A threonine wedged between a proline and a second threonine, in a loop rich in aspartate, is the landmark of this site on the target, the nucleoid-associated protein Thi970DRAFT_02322 from Thiorhodovibrio.

Target sequence: MIEDLDKILTIAGRMQTEMPALKEKLAATDFTAEAGGGAVSATVNGKLGIVDLKIAEQIRNDPTTDYDLLETLIKAAISAAQAQAADAAAKAMKELTGGMDIAEG

Starting nanobody: QVKLQESGGGLVQPGESLTLSCAVSVRLSSMNTVGWYRQAPGKQREMVASITSRGKTKYLDSVKGRFTVSRDNTKNTVKLQMNSLKPEDTAIYYCNANSWTLSSYAKYWGQGTQVTVSS

Modelled complex:
């Protein structure tokens, strides 16, 4: 009972002092995913901003490229990279709170 | 294994027609872009015609209006109707198919069929 309150107050204190630095670190961290067997590669940061998108040269140089499908693969690569970033952010938050789940605002 | 088998090539006179056919060993609906390339002696392989799974077609400028590509997903075949053939259409014609998935990209080629238009 008293020990539980002490742990909660310790975690709250750590969040106030460490949360800004954690958010800045995540914004500086990149996450990359591919789609289409490497046809598309997307990189996002920990704030889910898109920082790079690459299309393989063999796709760029293929006169029969189906661009509707390429658009689908671009979306898939970005979504996969964003999922990695979200997972990393969730794990970093969990470590900061000592395993307590915190609702995101 | 994806296999492409061309047929319908041969020797014809200028102005005549040929229909090339390509049998695909898997469901053609699992392929994205399919079509035809050709290679004349001493030249690089060039795209002649292609058709996407949604039916969009593309043609080499020199064959527009003369050649028509089609795909029949129920018969797993790709066809090239070649009308008003000219000596410069003489080449080996190759069937081609592309498959894109979320995890892979592959191109498949047939062995080719000779088309010869006499001069």
């Amino acid at each position: 009972m008293i020990e539980d309150l002490d742990k909660i107050l310790t975690i709250a204190g750590r969040m106030q002092t460490e949360m800004p630095a954690l958010k800045e670190k995540l914004a500086a961290t990149d996450f990359t995913a591919e789609a289409g067997g490497g046809a598309v590669s997307a990189t996002v940061n920990g704030k889910l901003g898109i920082v790079d998108l690459k299309i393989a040269e063999q796709i760029r140089n293929d006169p029969t490229t189906d661009y509707d499908l390429l658009e689908t693969l671009i979306k898939a690569a970005i979504s996969a990279a964003q999922a990695q970033a979200a997972d990393a952010a969730a794990k970093a938050m969990k470590e900061l709170t000592g395993g307590m789940d915190i609702a995101e605002g | 294994q994806v296999k492409l088998q061309e047929s319908g090539g041969g020797l014809v006179q200028p102005g005549e027609s040929l229909t090339l056919s390509c049998a695909v060993s898997v469901r053609l609906s699992s392929m994205n872009t399919v079509g035809w390339y050709r290679q004349a002696p001493g030249k690089q392989r060039e795209m002649v015609a292609s058709i996407t799974s949604r039916g969009k077609t593309k043609y080499l400028d020199s064959v527009k209006g003369r050649f028509t590509v089609s795909r029949d997903n129920t018969k797993n075949t790709v066809k090239l109707q070649m009308n008003s053939l000219k000596p410069e259409d003489t080449a080996i014609y190759y069937c081609n198919a592309n498959s894109w998935t979320l995890s892979s990209y592959a191109k498949y080629w047939g062995q080719g069929t000779q088309v010869t238009v006499s001069s």

All structures and binding changes came from a model's prediction for each variant, and none was measured. Numbering runs sequentially along each chain rather than by an antibody scheme. Every swap was in the binder, and "the template" means the best design up to that point.

With Thr33→Ser in CDR1 and Trp100→Leu in CDR3, predicted engagement with the target stayed about the same. Neither this candidate nor the start could be placed reliably, so there were no contacts to compare. The start remained the template.

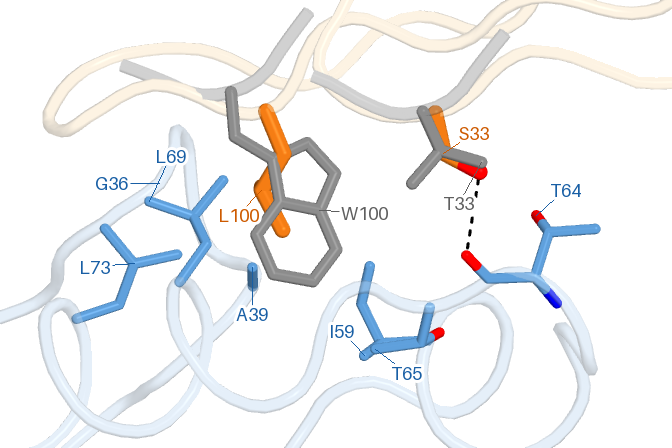
Trp100→Leu and Thr33→Ser near target Ile59, Thr64 and Leu69, with old side chains gray, new ones orange and target residues blue. In every panel, a dashed line is a polar contact in that particular model; the text goes by what most predictions agree on, which may be fewer bonds.

The candidate with Lys58→Glu in CDR2 and Lys107→Asn in CDR3 was a weaker predicted binder than the template. It gave up two positive charges, but without a dependable pose the cause was unclear.

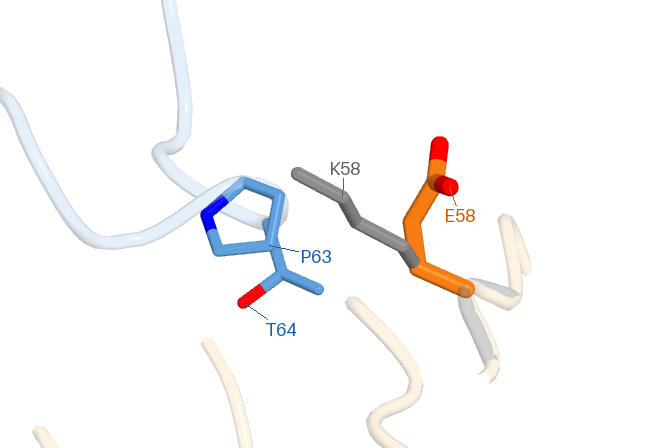
Lys58→Glu near target Pro63 and Thr64, with the old binder laid onto the new pose.

In the candidate combining Ser53→Arg in CDR2 with Asn98→Arg, Trp100→Leu and Ser103→Glu in CDR3, the modelled bond was weaker. Its placement was also too uncertain to explain why.

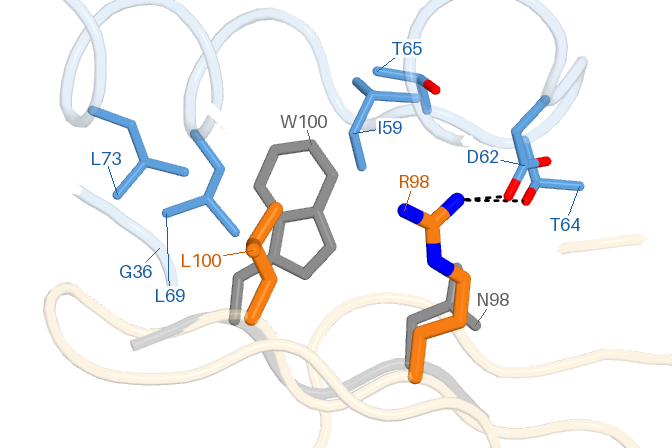
Trp100→Leu and Asn98→Arg near target Asp62, Thr65 and Leu69.

When the binder took on Thr33→Ser, Asn98→Gln and Trp100→Leu, predicted engagement was enhanced, and this became the template. A credible pose emerged, with Ser33 resting against target Thr64 and hydrogen-bonding to its backbone. Gln98 hydrogen-bonded to target Asp62 and Thr65, while Leu100 settled among the target's hydrophobic helix residues Ile59, Leu69 and Leu73.

Only Gln98 separated this from the first candidate, so it made the difference in this background. Its extra methylene probably brought the amide within reach of both partners.

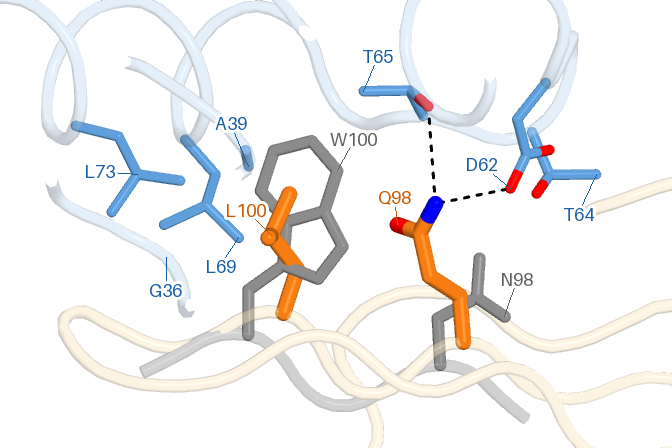
Trp100→Leu and Asn98→Gln near target Asp62, Thr65, Leu69 and Leu73.

Set against that template, the Ser33→Thr, Ser103→Glu and Tyr105→Phe candidate was a weaker predicted binder, with no settled pose. Ser103 had paired backbone to backbone with target Gly37. Tyr105 had lain against target Gln58 and Ile59 and hydrogen-bonded to Asp62. Losing its hydroxyl may have hurt, as may a new methyl at 33 beside target Thr64.

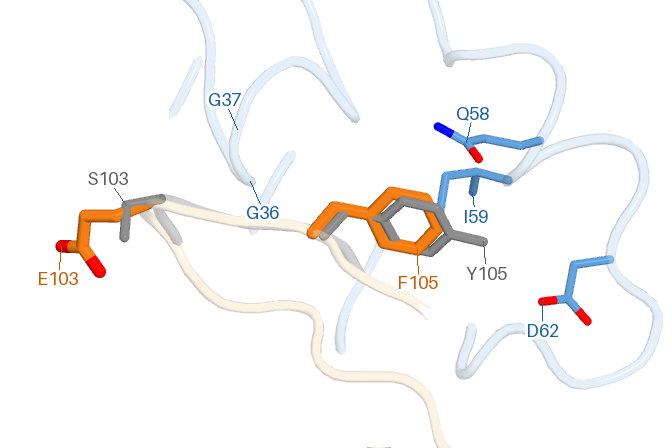
Tyr105→Phe and Ser103→Glu near target Gly37, Gln58, Ile59 and Asp62.

With Asn32→Tyr in CDR1 and Asn96→Leu in CDR3, the computed bond was far weaker, and the pose became unreliable. Asn32 had leaned on target Leu69, whereas Asn96 only grazed target Thor64. The tyrosine ring may have been too large, though it was not tested alone.

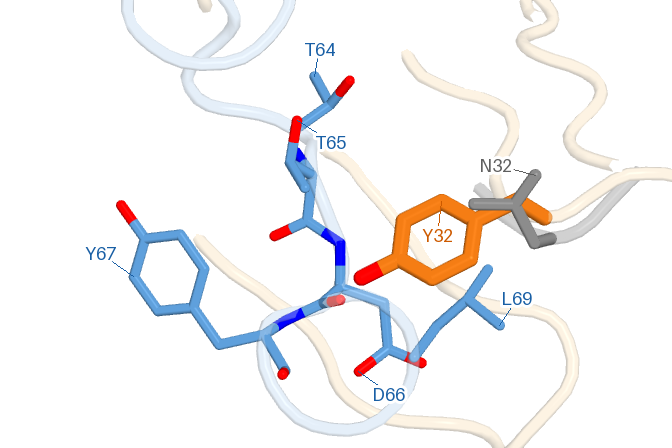
Asn32→Tyr near target Asp66 and Leu69, with the variant laid onto the earlier pose.

Given Ser33→Asp alone, predicted engagement was severely impaired, and no trustworthy pose remained. Serine had hydrogen-bonded to the backbone of target Thor64. Aspartate lacks that hydroxyl donor, and the acidic target loop probably repelled its charge.

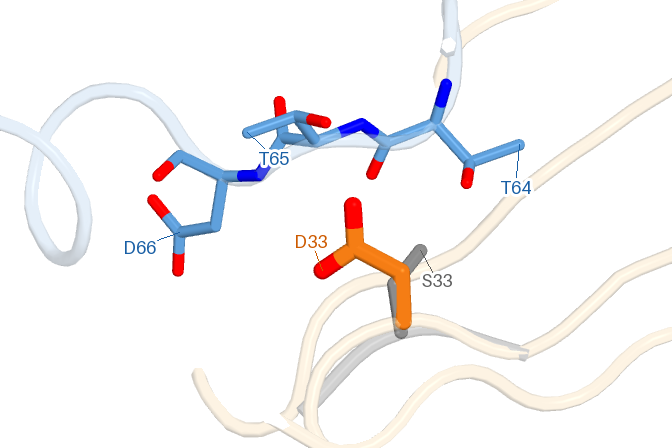
Ser33→Asp near target Thr64, Thr65 and Asp66, with the variant laid onto the earlier pose.

The Ser33→Gly, Leu100→Asn, Tyr105→Arg and Lys107→Gly candidate was a far weaker predicted binder and could not be placed with confidence. It removed the serine hydroxyl, the hydrophobic leucine, the aromatic ring and Lys107's salt bridge to target Asp62 all at once. Any of these could have mattered.

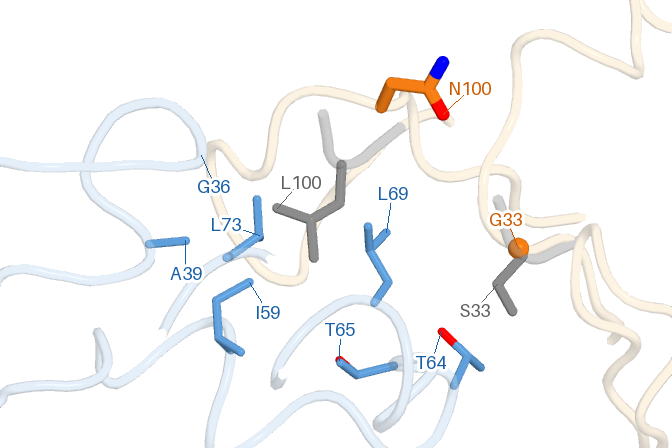
Leu100→Asn and Ser33→Gly near target Ile59, Thr64 and Leu73, with the variant laid onto the earlier pose.

In the Asn32→Ser candidate, the modelled bond was stronger, and the swap was kept. Asparagine had pressed against target Leu69, while serine only brushed target Asp66 and Leu69. A gain from lighter contact suggests that the smaller residue let its neighbors seat more comfortably.

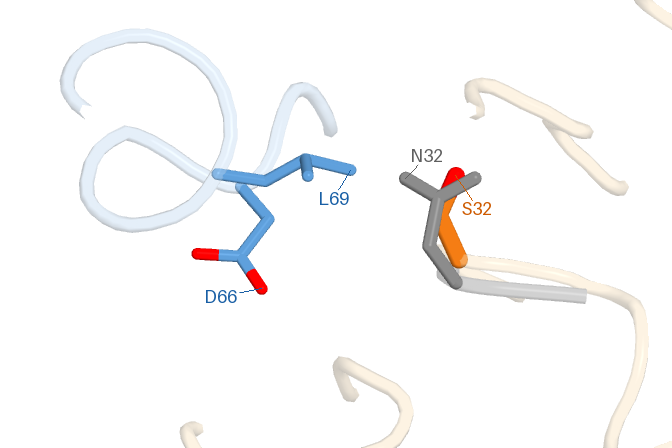
Asn32→Ser near target Asp66 and Leu69.

When the binder took on Thr52→Ser, Leu100→Met, Leu102→Gln and Ser104→Thr, predicted engagement was impaired. Met100 kept target Leu69 and Leu73 but traded Ile59 for Leu70. Gln102 preserved a backbone hydrogen bond with target Gly36 but lost leucine's contact with target Leu73. Binder positions 52 and 104 kept their partners, while Lys56 lost its salt bridge to target Asp68. Poorer hydrophobic fit was a plausible contributor.

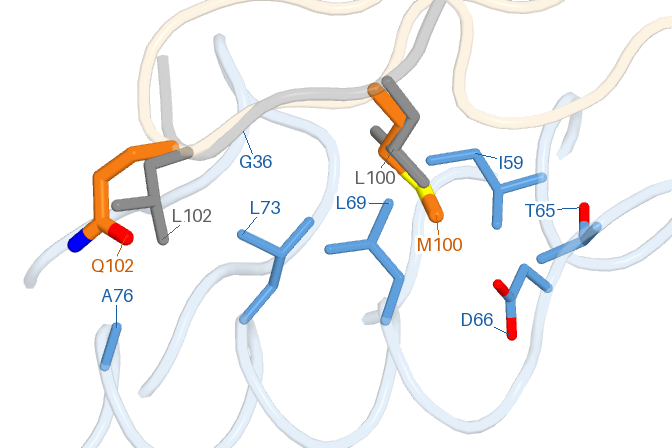
Leu100→Met and Leu102→Gln near target Gly36, Ile59, Leu69 and Leu73.

The Arg54→Lys, Lys56→His, Gln98→Met and Leu100→Val candidate was a far weaker predicted binder than the template, with an uncertain pose. Methionine could not reproduce Gln98's hydrogen bonds, and valine has less reach than leucine. In CDR2, a mostly neutral histidine was probably a poor partner for target Asp68.

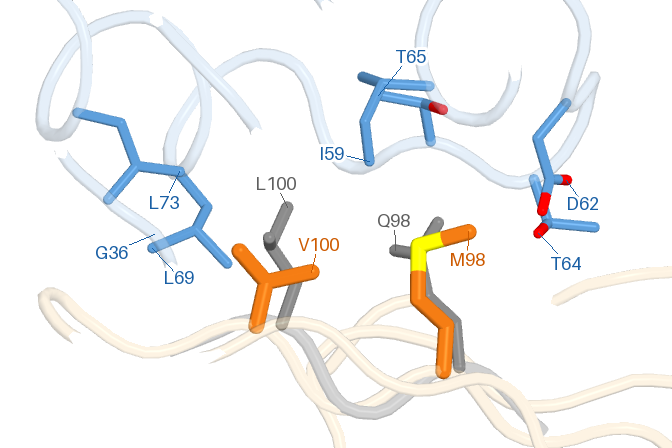
Leu100→Val and Gln98→Met near target Ile59, Asp62, Thr65 and Leu69.

With Arg54→Lys, Lys56→Ser, Gln98→Asn and Leu100→Val, the computed bond was again far weaker and the pose unresolved. Position 98 kept an amide on a shorter arm, which fit the idea that reach matters, although the swaps at 56 and 100 could also explain the drop.

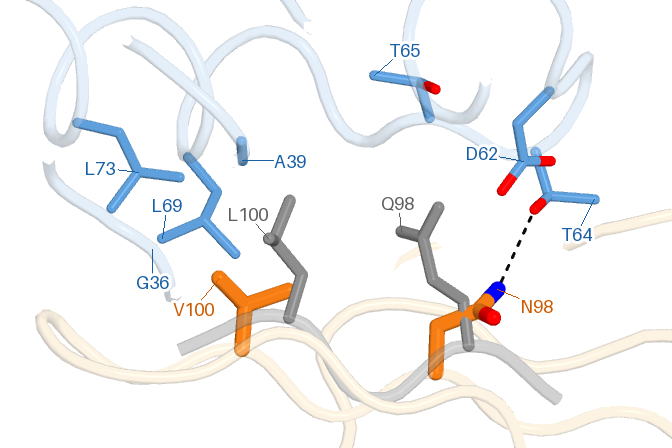
Leu100→Val and Gln98→Asn near target Asp62, Thr65, Leu69 and Leu73.

Once the binder carried Ser32→Phe, predicted engagement fell sharply and its placement became doubtful. A ring probably could not fit where serine had skimmed target Asp66 and Leu69. That agreed with the tyrosine candidate and with serine's advantage over asparagine.

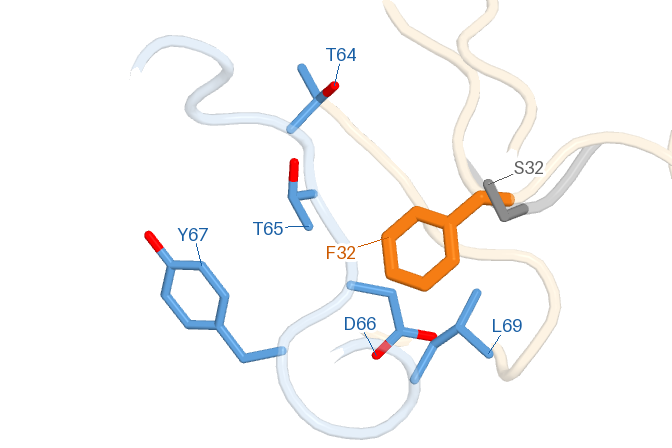
Ser32→Phe near target Asp66, Tyr67 and Leu69, with the variant laid onto the earlier pose.

The Arg54→Lys, Ser99→Asp, Ser103→Thr and Ser104→Arg candidate was a stronger predicted binder and became the template. Lys54 still grazed target Asp66 and Asp68, and Asp99 had no steady partner. Thr103 kept the backbone bond to target Gly37, and Arg104 only brushed target Gly36 and Gly37. These unchanged contacts did not explain the gain.

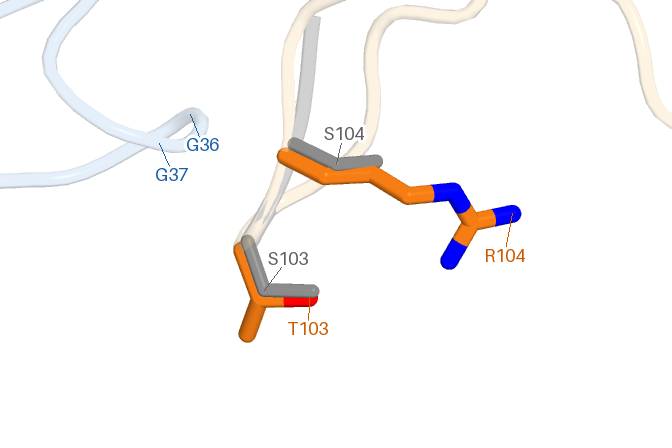
Ser103→Thr and Ser104→Arg near target Gly36 and Gly37.

In the Ser33→Ala, Gln98→Asn and Leu100→Tyr candidate, the modelled bond was far weaker, with no reliable pose. It deleted the hydroxyl facing target Thor64, shortened the amide and put a bulky ring where leucine had fitted. Their separate effects could not be told apart.

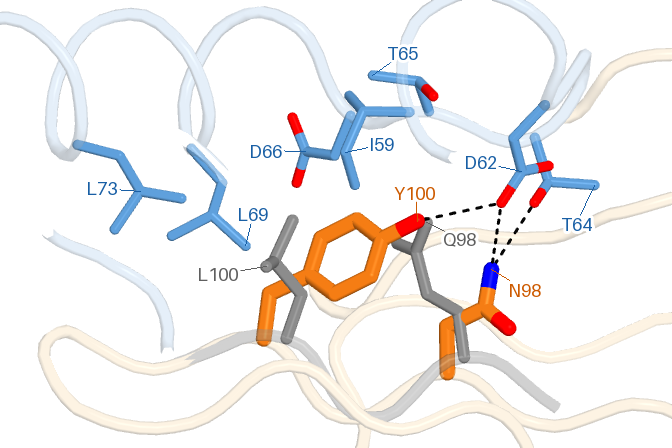
Leu100→Tyr and Gln98→Asn near target Ile59, Asp62, Thr65 and Leu69.

With Ser33→Thr and Gln98→Trp, predicted engagement was greatly impaired, and the pose was again uncertain. Both swaps added bulk against the target loop from Asp62 to Thr65, probably disrupting the hydrogen bonds there.

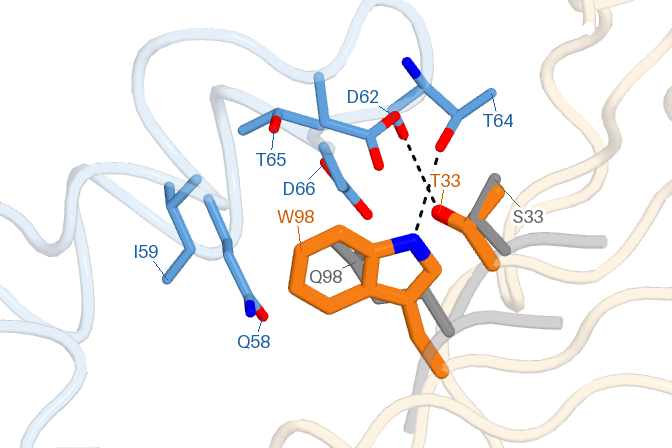
Gln98→Trp and Ser33→Thr near target Asp62, Thr64 and Thr65.

The Thr52→Ile and Asn96→Ser candidate was a stronger predicted binder than the template, and both swaps were kept. Ile52 in CDR2 lay against target Asp66 as threonine had, while Ser96 gave up a faint contact with target Thr64. Binder Ser33 and Lys107 each gained a hydrogen bond to that threonine, suggesting that the loop had settled in more snugly. Neither swap was tested alone.

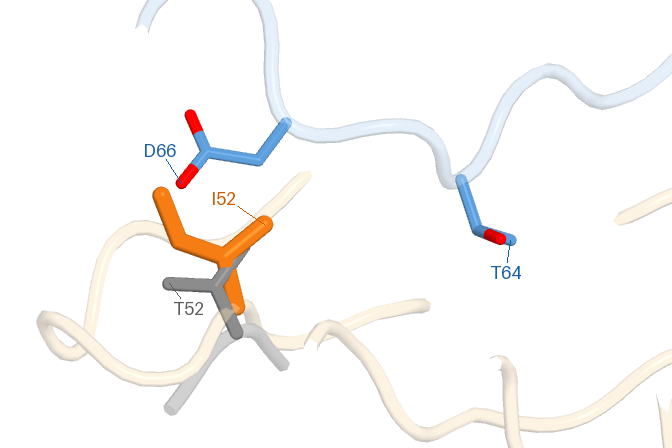
Thr52→Ile near target Thr64 and Asp66.

That candidate was the best overall, predicted to bind far better than the start, though its modelled interface was only moderately confident. It carried Asn32→Ser, Thr33→Ser, Thr52→Ile, Arg54→Lys, Asn96→Ser, Asn98→Gln, Ser99→Asp, Trp100→Leu, Ser103→Thr and Ser104→Arg.

Final sequence: QVKLQESGGGLVQPGESLTLSCAVSVRLSSMSSVGWYRQAPGKQREMVASIISKGKTKYLDSVKGRFTVSRDNTKNTVKLQMNSLKPEDTAIYYCSAQDLTLTRYAKYWGQGTQVTVSS

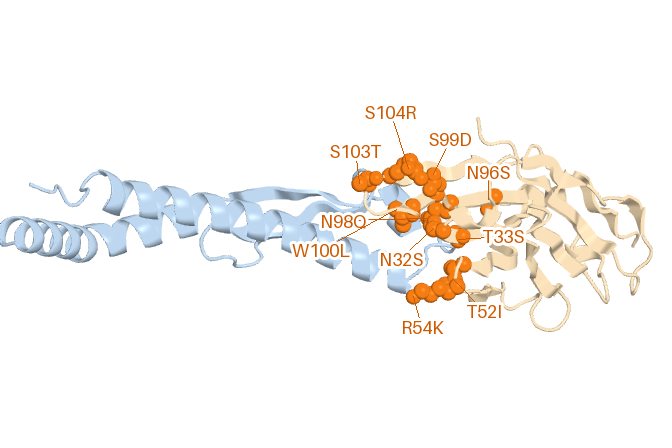
The final complex, with the target pale blue, the binder pale orange and side chains that differ from the start as orange spheres.

The predictions favored a binder that surrounds the target's Asp62 to Thr65 loop with well-sized polar groups: a small hydroxyl at 33, a long amide at 98 and a positive charge at 107. In support, binder Tyr37 hydrogen-bonded to target Asp62, Met47 and Lys58 met target Pro63, and Ser50 and Ile52 lay against target Thr64 and Asp66, respectively.

On the target helices, they favored leucines at binder positions 100 and 102 for the Ile59, Leu69 and Leu73 patch, and a tyrosine at 105 against target Gln58 and Ile59. The backbone of binder 102 and 103 paired with target Gly36 and Gly37. The clearest things to avoid were bulk at binder position 32 and a negative charge at 33. Every candidate that replaced Gln98 or Leu100 was also predicted to bind worse, although always alongside other swaps.